User: The target is the probable chemoreceptor glutamine deamidase CheD from Notoacmeibacter.

Target sequence: MTQMGLHKKIVGQGEYAVTKDLDMTLSAVLGSCVACCAFDPVRGLGGMNHILLPGKTGASVAEQRGYGAWLMEMMLNEMFKQGASHADIRLKLFGGARMFTSNCQPGEENIAFVRDFVRAERYQVVAEDLGGQKARRVNFQAVTGRAWVKAIDDTIIEQPVKPLPKPAATGDVDFF

Starting minibinder sequence: QTRREIIKELFSELDSKVENLFKEMDGDAETLKEFKKERNKLYEEFLKNPDENAEYAVENFLEQIFFELYELLEEENEQ

Every structure and every outcome discussed here comes from computational prediction, not from measurement.

With the starting binder as the template, what do E52G, E55F and E59A do together? Loop residue E52 has no steady target contact. In helix 3, E55 grazes the target's S102, N103 and C104, while E59 rests on its F100 and P106 and hydrogen-bonds to S102.

Advisor: The variant scores below the template. G52 makes no steady contact, F55 lies against the target's C104, and A59 keeps only F100. The binder's K17 and F66 also lose packing. Shortening residue 59 may cost useful contact, but the three effects cannot be separated.

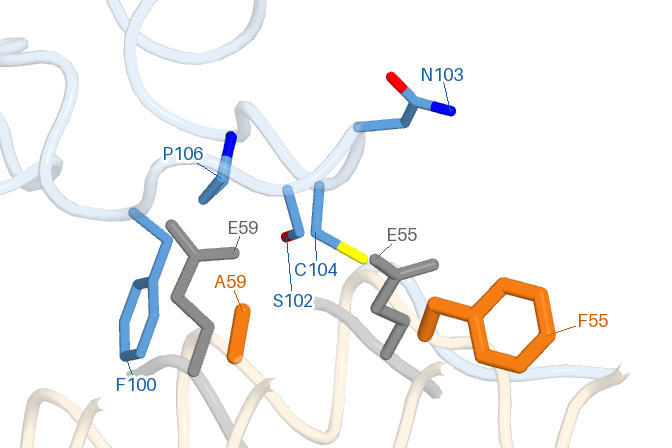
E59A and E55F near the target's F100, S102, C104 and P106, with old side chains gray, new ones orange and target residues blue. Here and below, any dashes link polar atoms that lie close in one sampled model; the text counts only contacts that most of the models share.

User: What about E13K? In helix 1, E13 lies against the target's F100 and T101 and hydrogen-bonds to T101's backbone and side chain.

Advisor: Predicted affinity falls. K13 keeps F100 and the backbone bond but loses the other interactions with T101. Lysine's side chain cannot accept a hydrogen bond, so it probably suits the threonine less well.

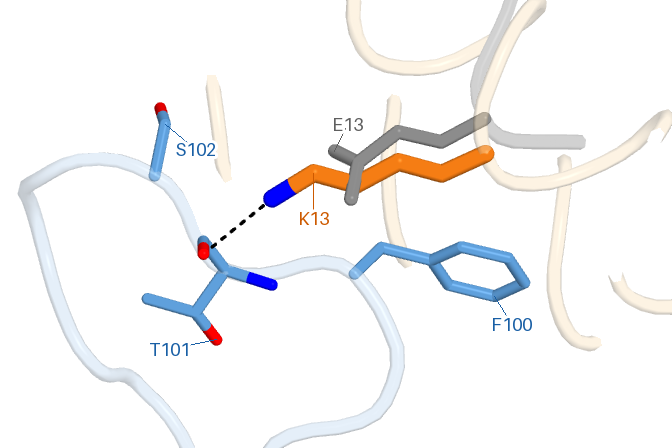
E13K beside the target's F100, T101 and S102.

User: F67, in helix 3, covers the target's V29, L30, G31, M99, A135 and I152. How does F67H fare?

Advisor: It scores about level with the template, which stays. H67 touches only the target's V29 and L30, while the binder's E55 picks up S102 and the N103 backbone. The phenyl ring's broad coverage seems dispensable, though those gains may compensate.

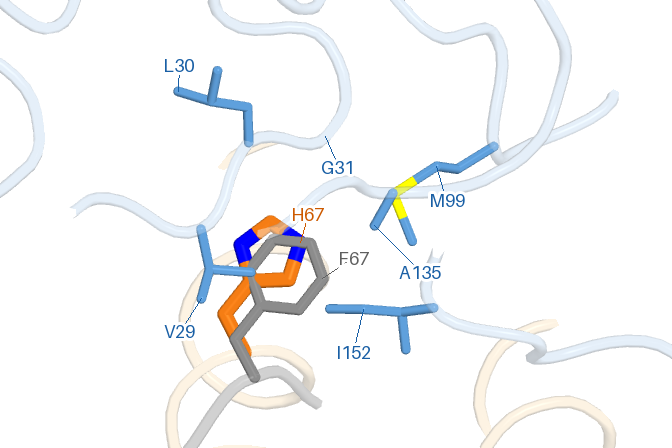
F67H with the target's V29, L30, G31, M99, A135 and I152.

User: And F66V next door, where the ring sits against the target's M99?

Advisor: This is a poorer predicted binder. V66 hardly reaches M99, and the binder shifts on the target. A short, branched side chain likely cannot replace the ring's contact with the flexible methionine.

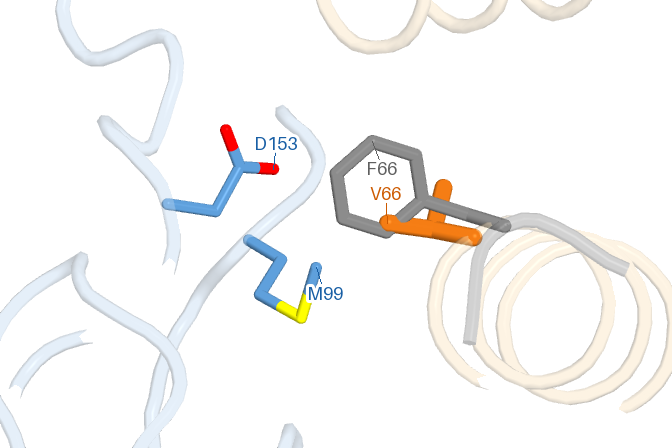
F66V near the target's M99 and D153, with the old binder overlaid on the new pose.

User: Suppose E13Q, F67I and E71I come together. E13 engages the target's F100 and T101, F67 covers the patch around V29, and E71 forms a salt bridge with R137.

Advisor: Predicted affinity rises, and this variant becomes the template. Q13 keeps the packing on the target's F100 and T101 and the bond to T101's backbone. I67 meets V29 and A135, and I71 trades the salt bridge for V29. The binder's Q1, E52 and E55 add hydrogen bonds to the target's N103 or T57. Two isoleucines plausibly suit the nonpolar surface at V29, but no single change can be credited.

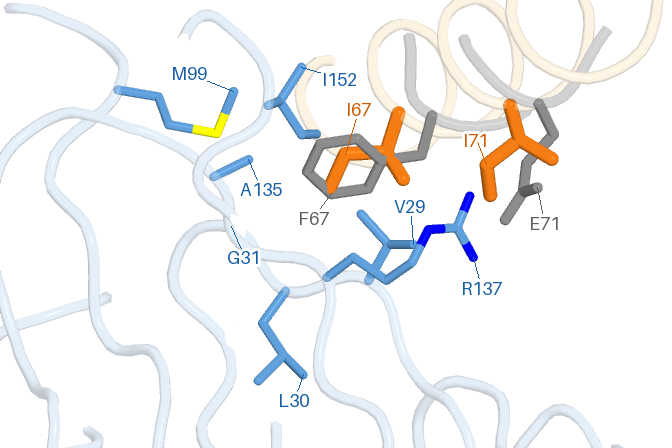
F67I and E71I around the target's V29, A135 and R137.

User: On that template, what follows from L10Y, Q64N and F66W? The binder's L10 touches the target's F100, Q64 hydrogen-bonds to the target's own Q13, and F66 contacts M99.

Advisor: The combination is computed to be strongly unfavorable. Y10 reaches the target's F100 and S102, N64 keeps the hydrogen bond, and W66 spreads over V29, M99, A135 and I152. However, the pose moves, and the binder's Q1, E52 and A54 lose hydrogen bonds. The larger rings may push the binder out of place, though neither appears alone.

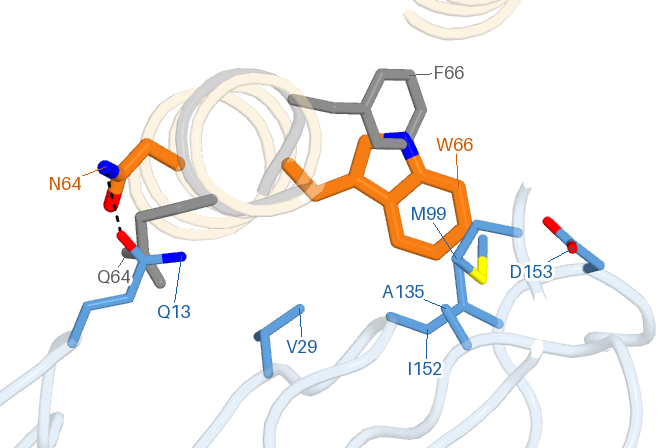
F66W and Q64N near the target's Q13, V29, M99 and I152, with the old binder overlaid on the new pose.

User: How about Q13S, E52M and I67F? The binder's Q13 holds the target's F100 and T101, E52 bonds through its backbone to T57, and I67 touches V29 and A135.

Advisor: The variant scores far below the template. S13 retains only the target's F100, M52 has no steady contact, and the binder's A54 and E55 lose hydrogen bonds. F67 regains most of its earlier coverage. Serine may be too short to reach T101, but the loosened loop or the restored ring could also contribute.

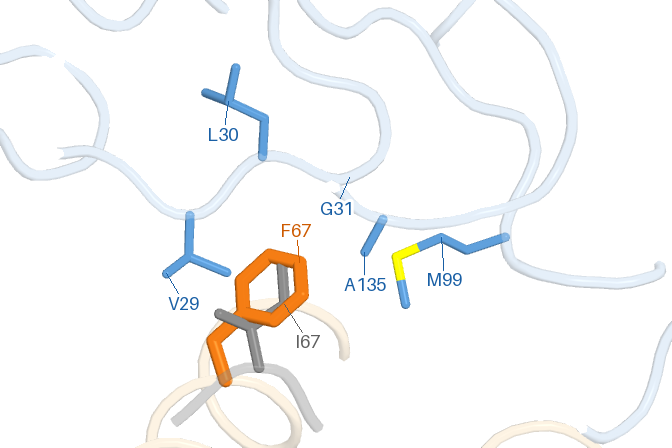
I67F against the target's V29, L30, G31, M99 and A135.

User: Y70 hydrogen-bonds to the target's K150 and leans on I152. What does Y70F do?

Advisor: Predicted affinity is essentially unchanged, so the template stays. F70 keeps I152 but has no hydroxyl for K150, and the binder's A54 loses a backbone bond to the target's G55. The bond to K150 apparently adds little, perhaps because water can satisfy the lysine equally well.

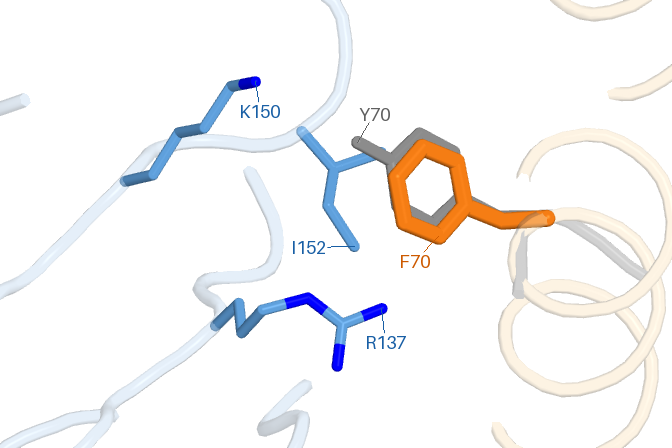
Y70F near the target's R137, K150 and I152.

User: What happens with I67Y, at the contact with the target's V29 and A135?

Advisor: It is computed to be unfavorable. Y67 moves onto the target's I10 and the pose shifts. The binder's N53 gains the target's G55 and K56, while its Q1, E52 and A54 lose hydrogen bonds. Since histidine was tolerated earlier, tyrosine's length is a likelier problem than polarity alone.

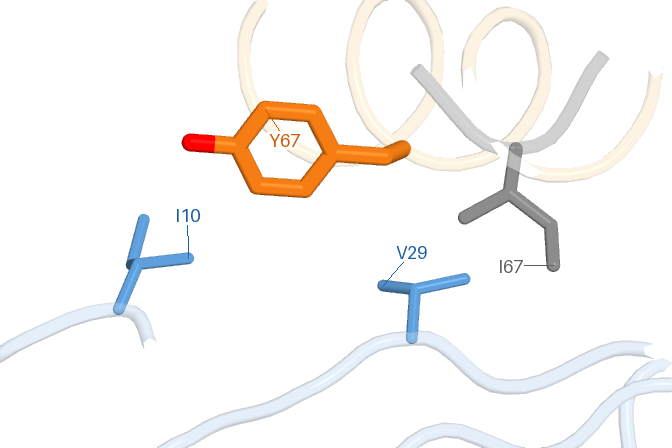
I67Y with the target's I10 and V29, the old binder overlaid on the new pose.

User: K17 hydrogen-bonds to the backbone of the target's M99 and lies along F100. How does K17L compare?

Advisor: It scores about the same and is not kept. The binder repositions, with L17 and N20 meeting the target's I157 and I6 and E55 meeting S102. Meanwhile its L10 and Q13 leave the target's F100. One set of contacts seems to substitute for another.

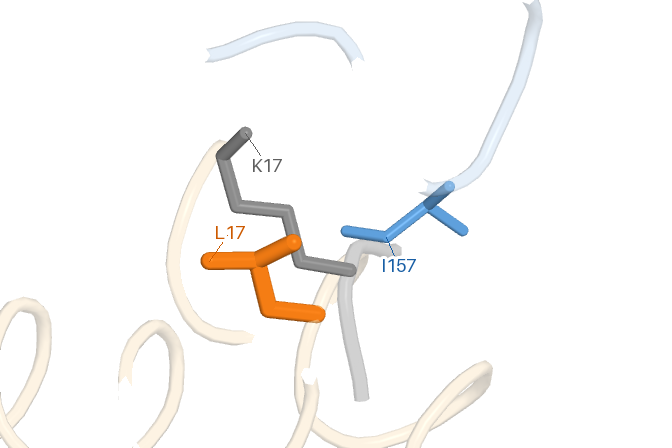
K17L beside the target's I157, with the old binder overlaid on the new pose.

User: And A54Q? This loop alanine uses its backbone to bond with the target's G55 and T57.

Advisor: The change is computed to be neutral and is left out. Q54 only brushes the target's G55, and the binder's Q1 loses its bond to N103. These peripheral hydrogen bonds may count for little.

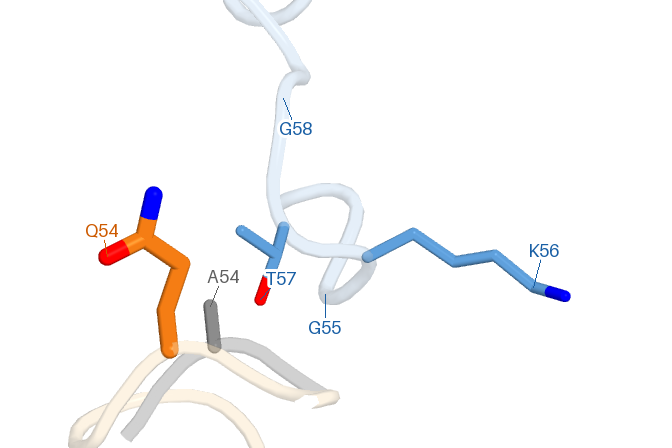
A54Q along the target's G55, K56, T57 and G58.

User: What does E59I do by itself? E59 still rests on the target's F100 and P106 and hydrogen-bonds to S102.

Advisor: The variant is a better predicted binder and takes over as the template. I59 keeps the target's F100 and P106 without the hydrogen bond. The binder's K17 gains a salt bridge to the target's D154, N20 bonds to that residue's backbone, and F66 reaches I152, while A54 loses its bond to G55. Isoleucine probably suits the phenyl and proline rings better than a charged group does, while supplying bulk that alanine lacked.

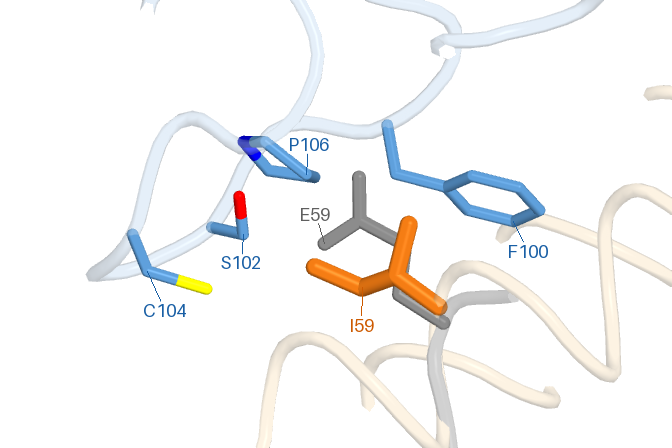
E59I among the target's F100, S102, C104 and P106, with the old binder overlaid on the new pose.

User: In helix 2, E38 has no steady contact with the target. What comes of E38I?

Advisor: Predicted affinity holds steady, and so does the template. I38 makes no steady contact either, so its nonpolar surface presumably has nothing on the target to cover.

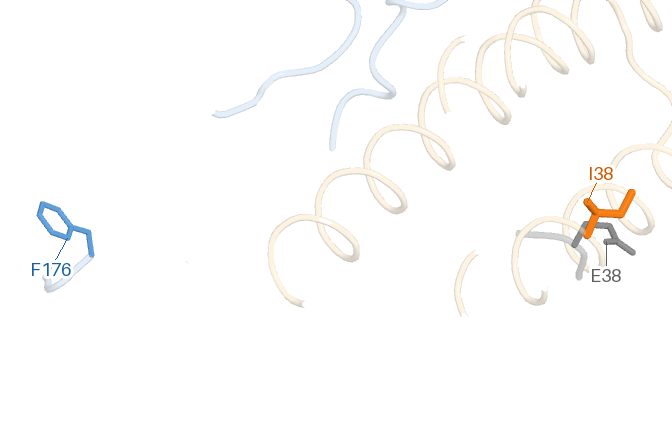
E38I, shown with the target's F176.

User: And K33V, at another helix 2 position with no lasting target contact?

Advisor: It scores level with the template and is not carried forward. V33 also stays clear of the target, which likely explains why removing the charge matters so little.

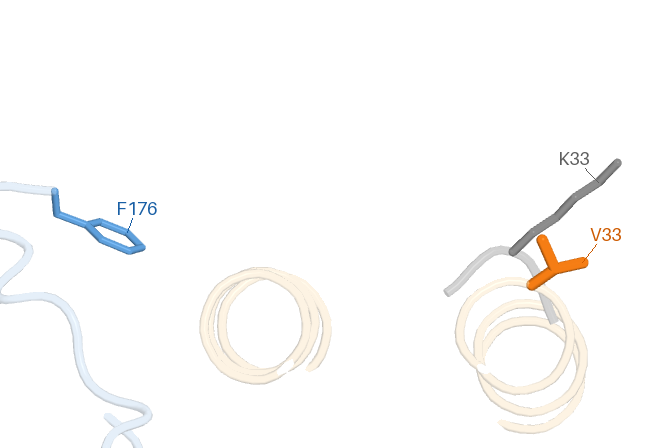
K33V, shown with the target's F176.

User: In helix 3, N60 hydrogen-bonds to the target's S32. What about N60L?

Advisor: The change is computed to be favorable and enters the template. L60 gives up S32 and settles against the target's P106, while the binder's A54 loses its backbone bond to T57. As at position 59, covering the proline with a nonpolar side chain seems worth more than a bond to serine.

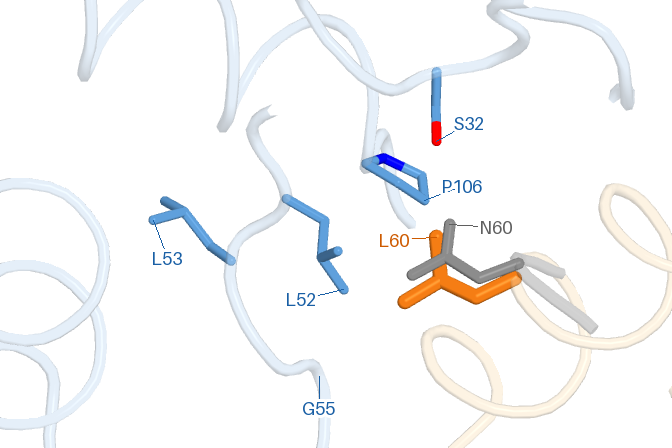
N60L near the target's S32, L52, L53, G55 and P106.

User: Consider S16H, N20R and A54F together. S16 has no steady contact, N20 bonds to the backbone of the target's D154 and lies along D154, T155 and I156, and A54 touches T57.

Advisor: Predicted affinity drops. None of the new side chains makes a steady target contact, although the binder's E24 is no longer close to the like charge of the target's D153. Losing N20's snug fit is a plausible cause, but the other two changes may share responsibility.

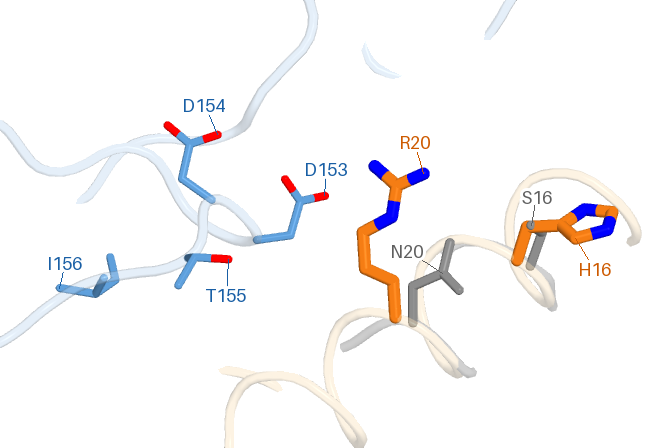
N20R and S16H near the target's D153, D154, T155 and I156.

User: What about Q13L? The binder's Q13 lies against the target's F100 and T101 and bonds to T101's backbone.

Advisor: This is a much poorer predicted binder. L13 has no steady contact and the pose shifts. The binder's L14 loses the target's F100 and K17 loses M99, despite new contacts from its I6, N53 and F66. Leucine's side chain cannot hydrogen-bond, so the bond to T101 likely helps hold helix 1 in place. Lysine kept the backbone bond yet scored below glutamate, so packing against T101 probably matters too.

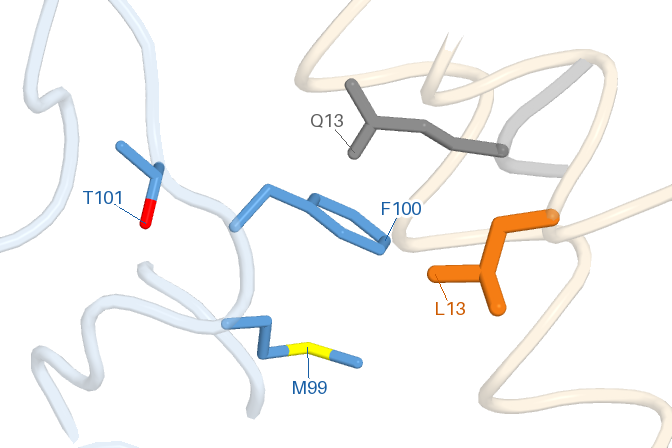
Q13L beside the target's M99, F100 and T101.

User: Which design comes out best, and what does this target want from a binder?

Advisor: The best carries E13Q, E59I, N60L, F67I and E71I. It has a confidently modelled interface and is a far better predicted binder than the start.

Its sequence: QTRREIIKELFSQLDSKVENLFKEMDGDAETLKEFKKERNKLYEEFLKNPDENAEYAVILFLEQIFIELYILLEEENEQ

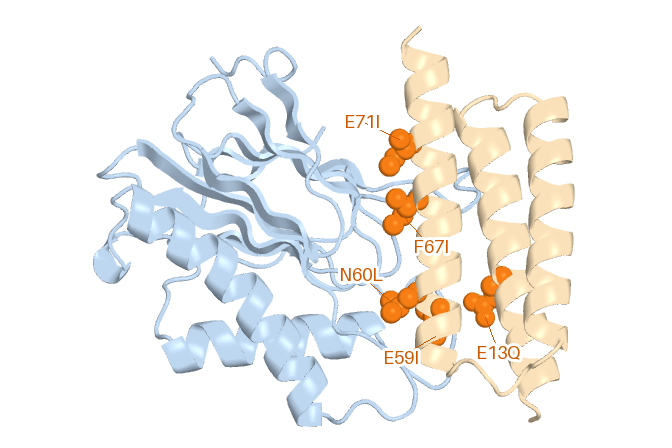
The final complex, with the target pale blue, the binder pale orange and the side chains that differ from the start as orange spheres.

The predictions favor nonpolar packing along helix 3, held in place by a few polar contacts. The clearest gains come from the binder's I59 and L60 over the target's P106. I67 and I71 suit the target's V29, though their gain is shared with E13Q. Position 66 favors phenylalanine against the target's M99, and position 70 accepts tyrosine or phenylalanine against I152.

In helix 1, position 13 favors a long polar side chain, such as glutamine, that both touches and hydrogen-bonds to the target's T101. The binder's L10, L14, K17, L62 and E63 surround the target's F100. E63 also bonds to the target's S32, N20 to D154 and E74 to R137, but none is changed alone.

The predictions disfavor leucine or lysine at binder position 13, valine at 66 and tyrosine at 67. Serine at 13, alanine at 59, arginine at 20 and extra bulk at 10 or 66 are suspect, but appear only in combinations. The changes at 33 and 38, away from the interface, bring no predicted gain.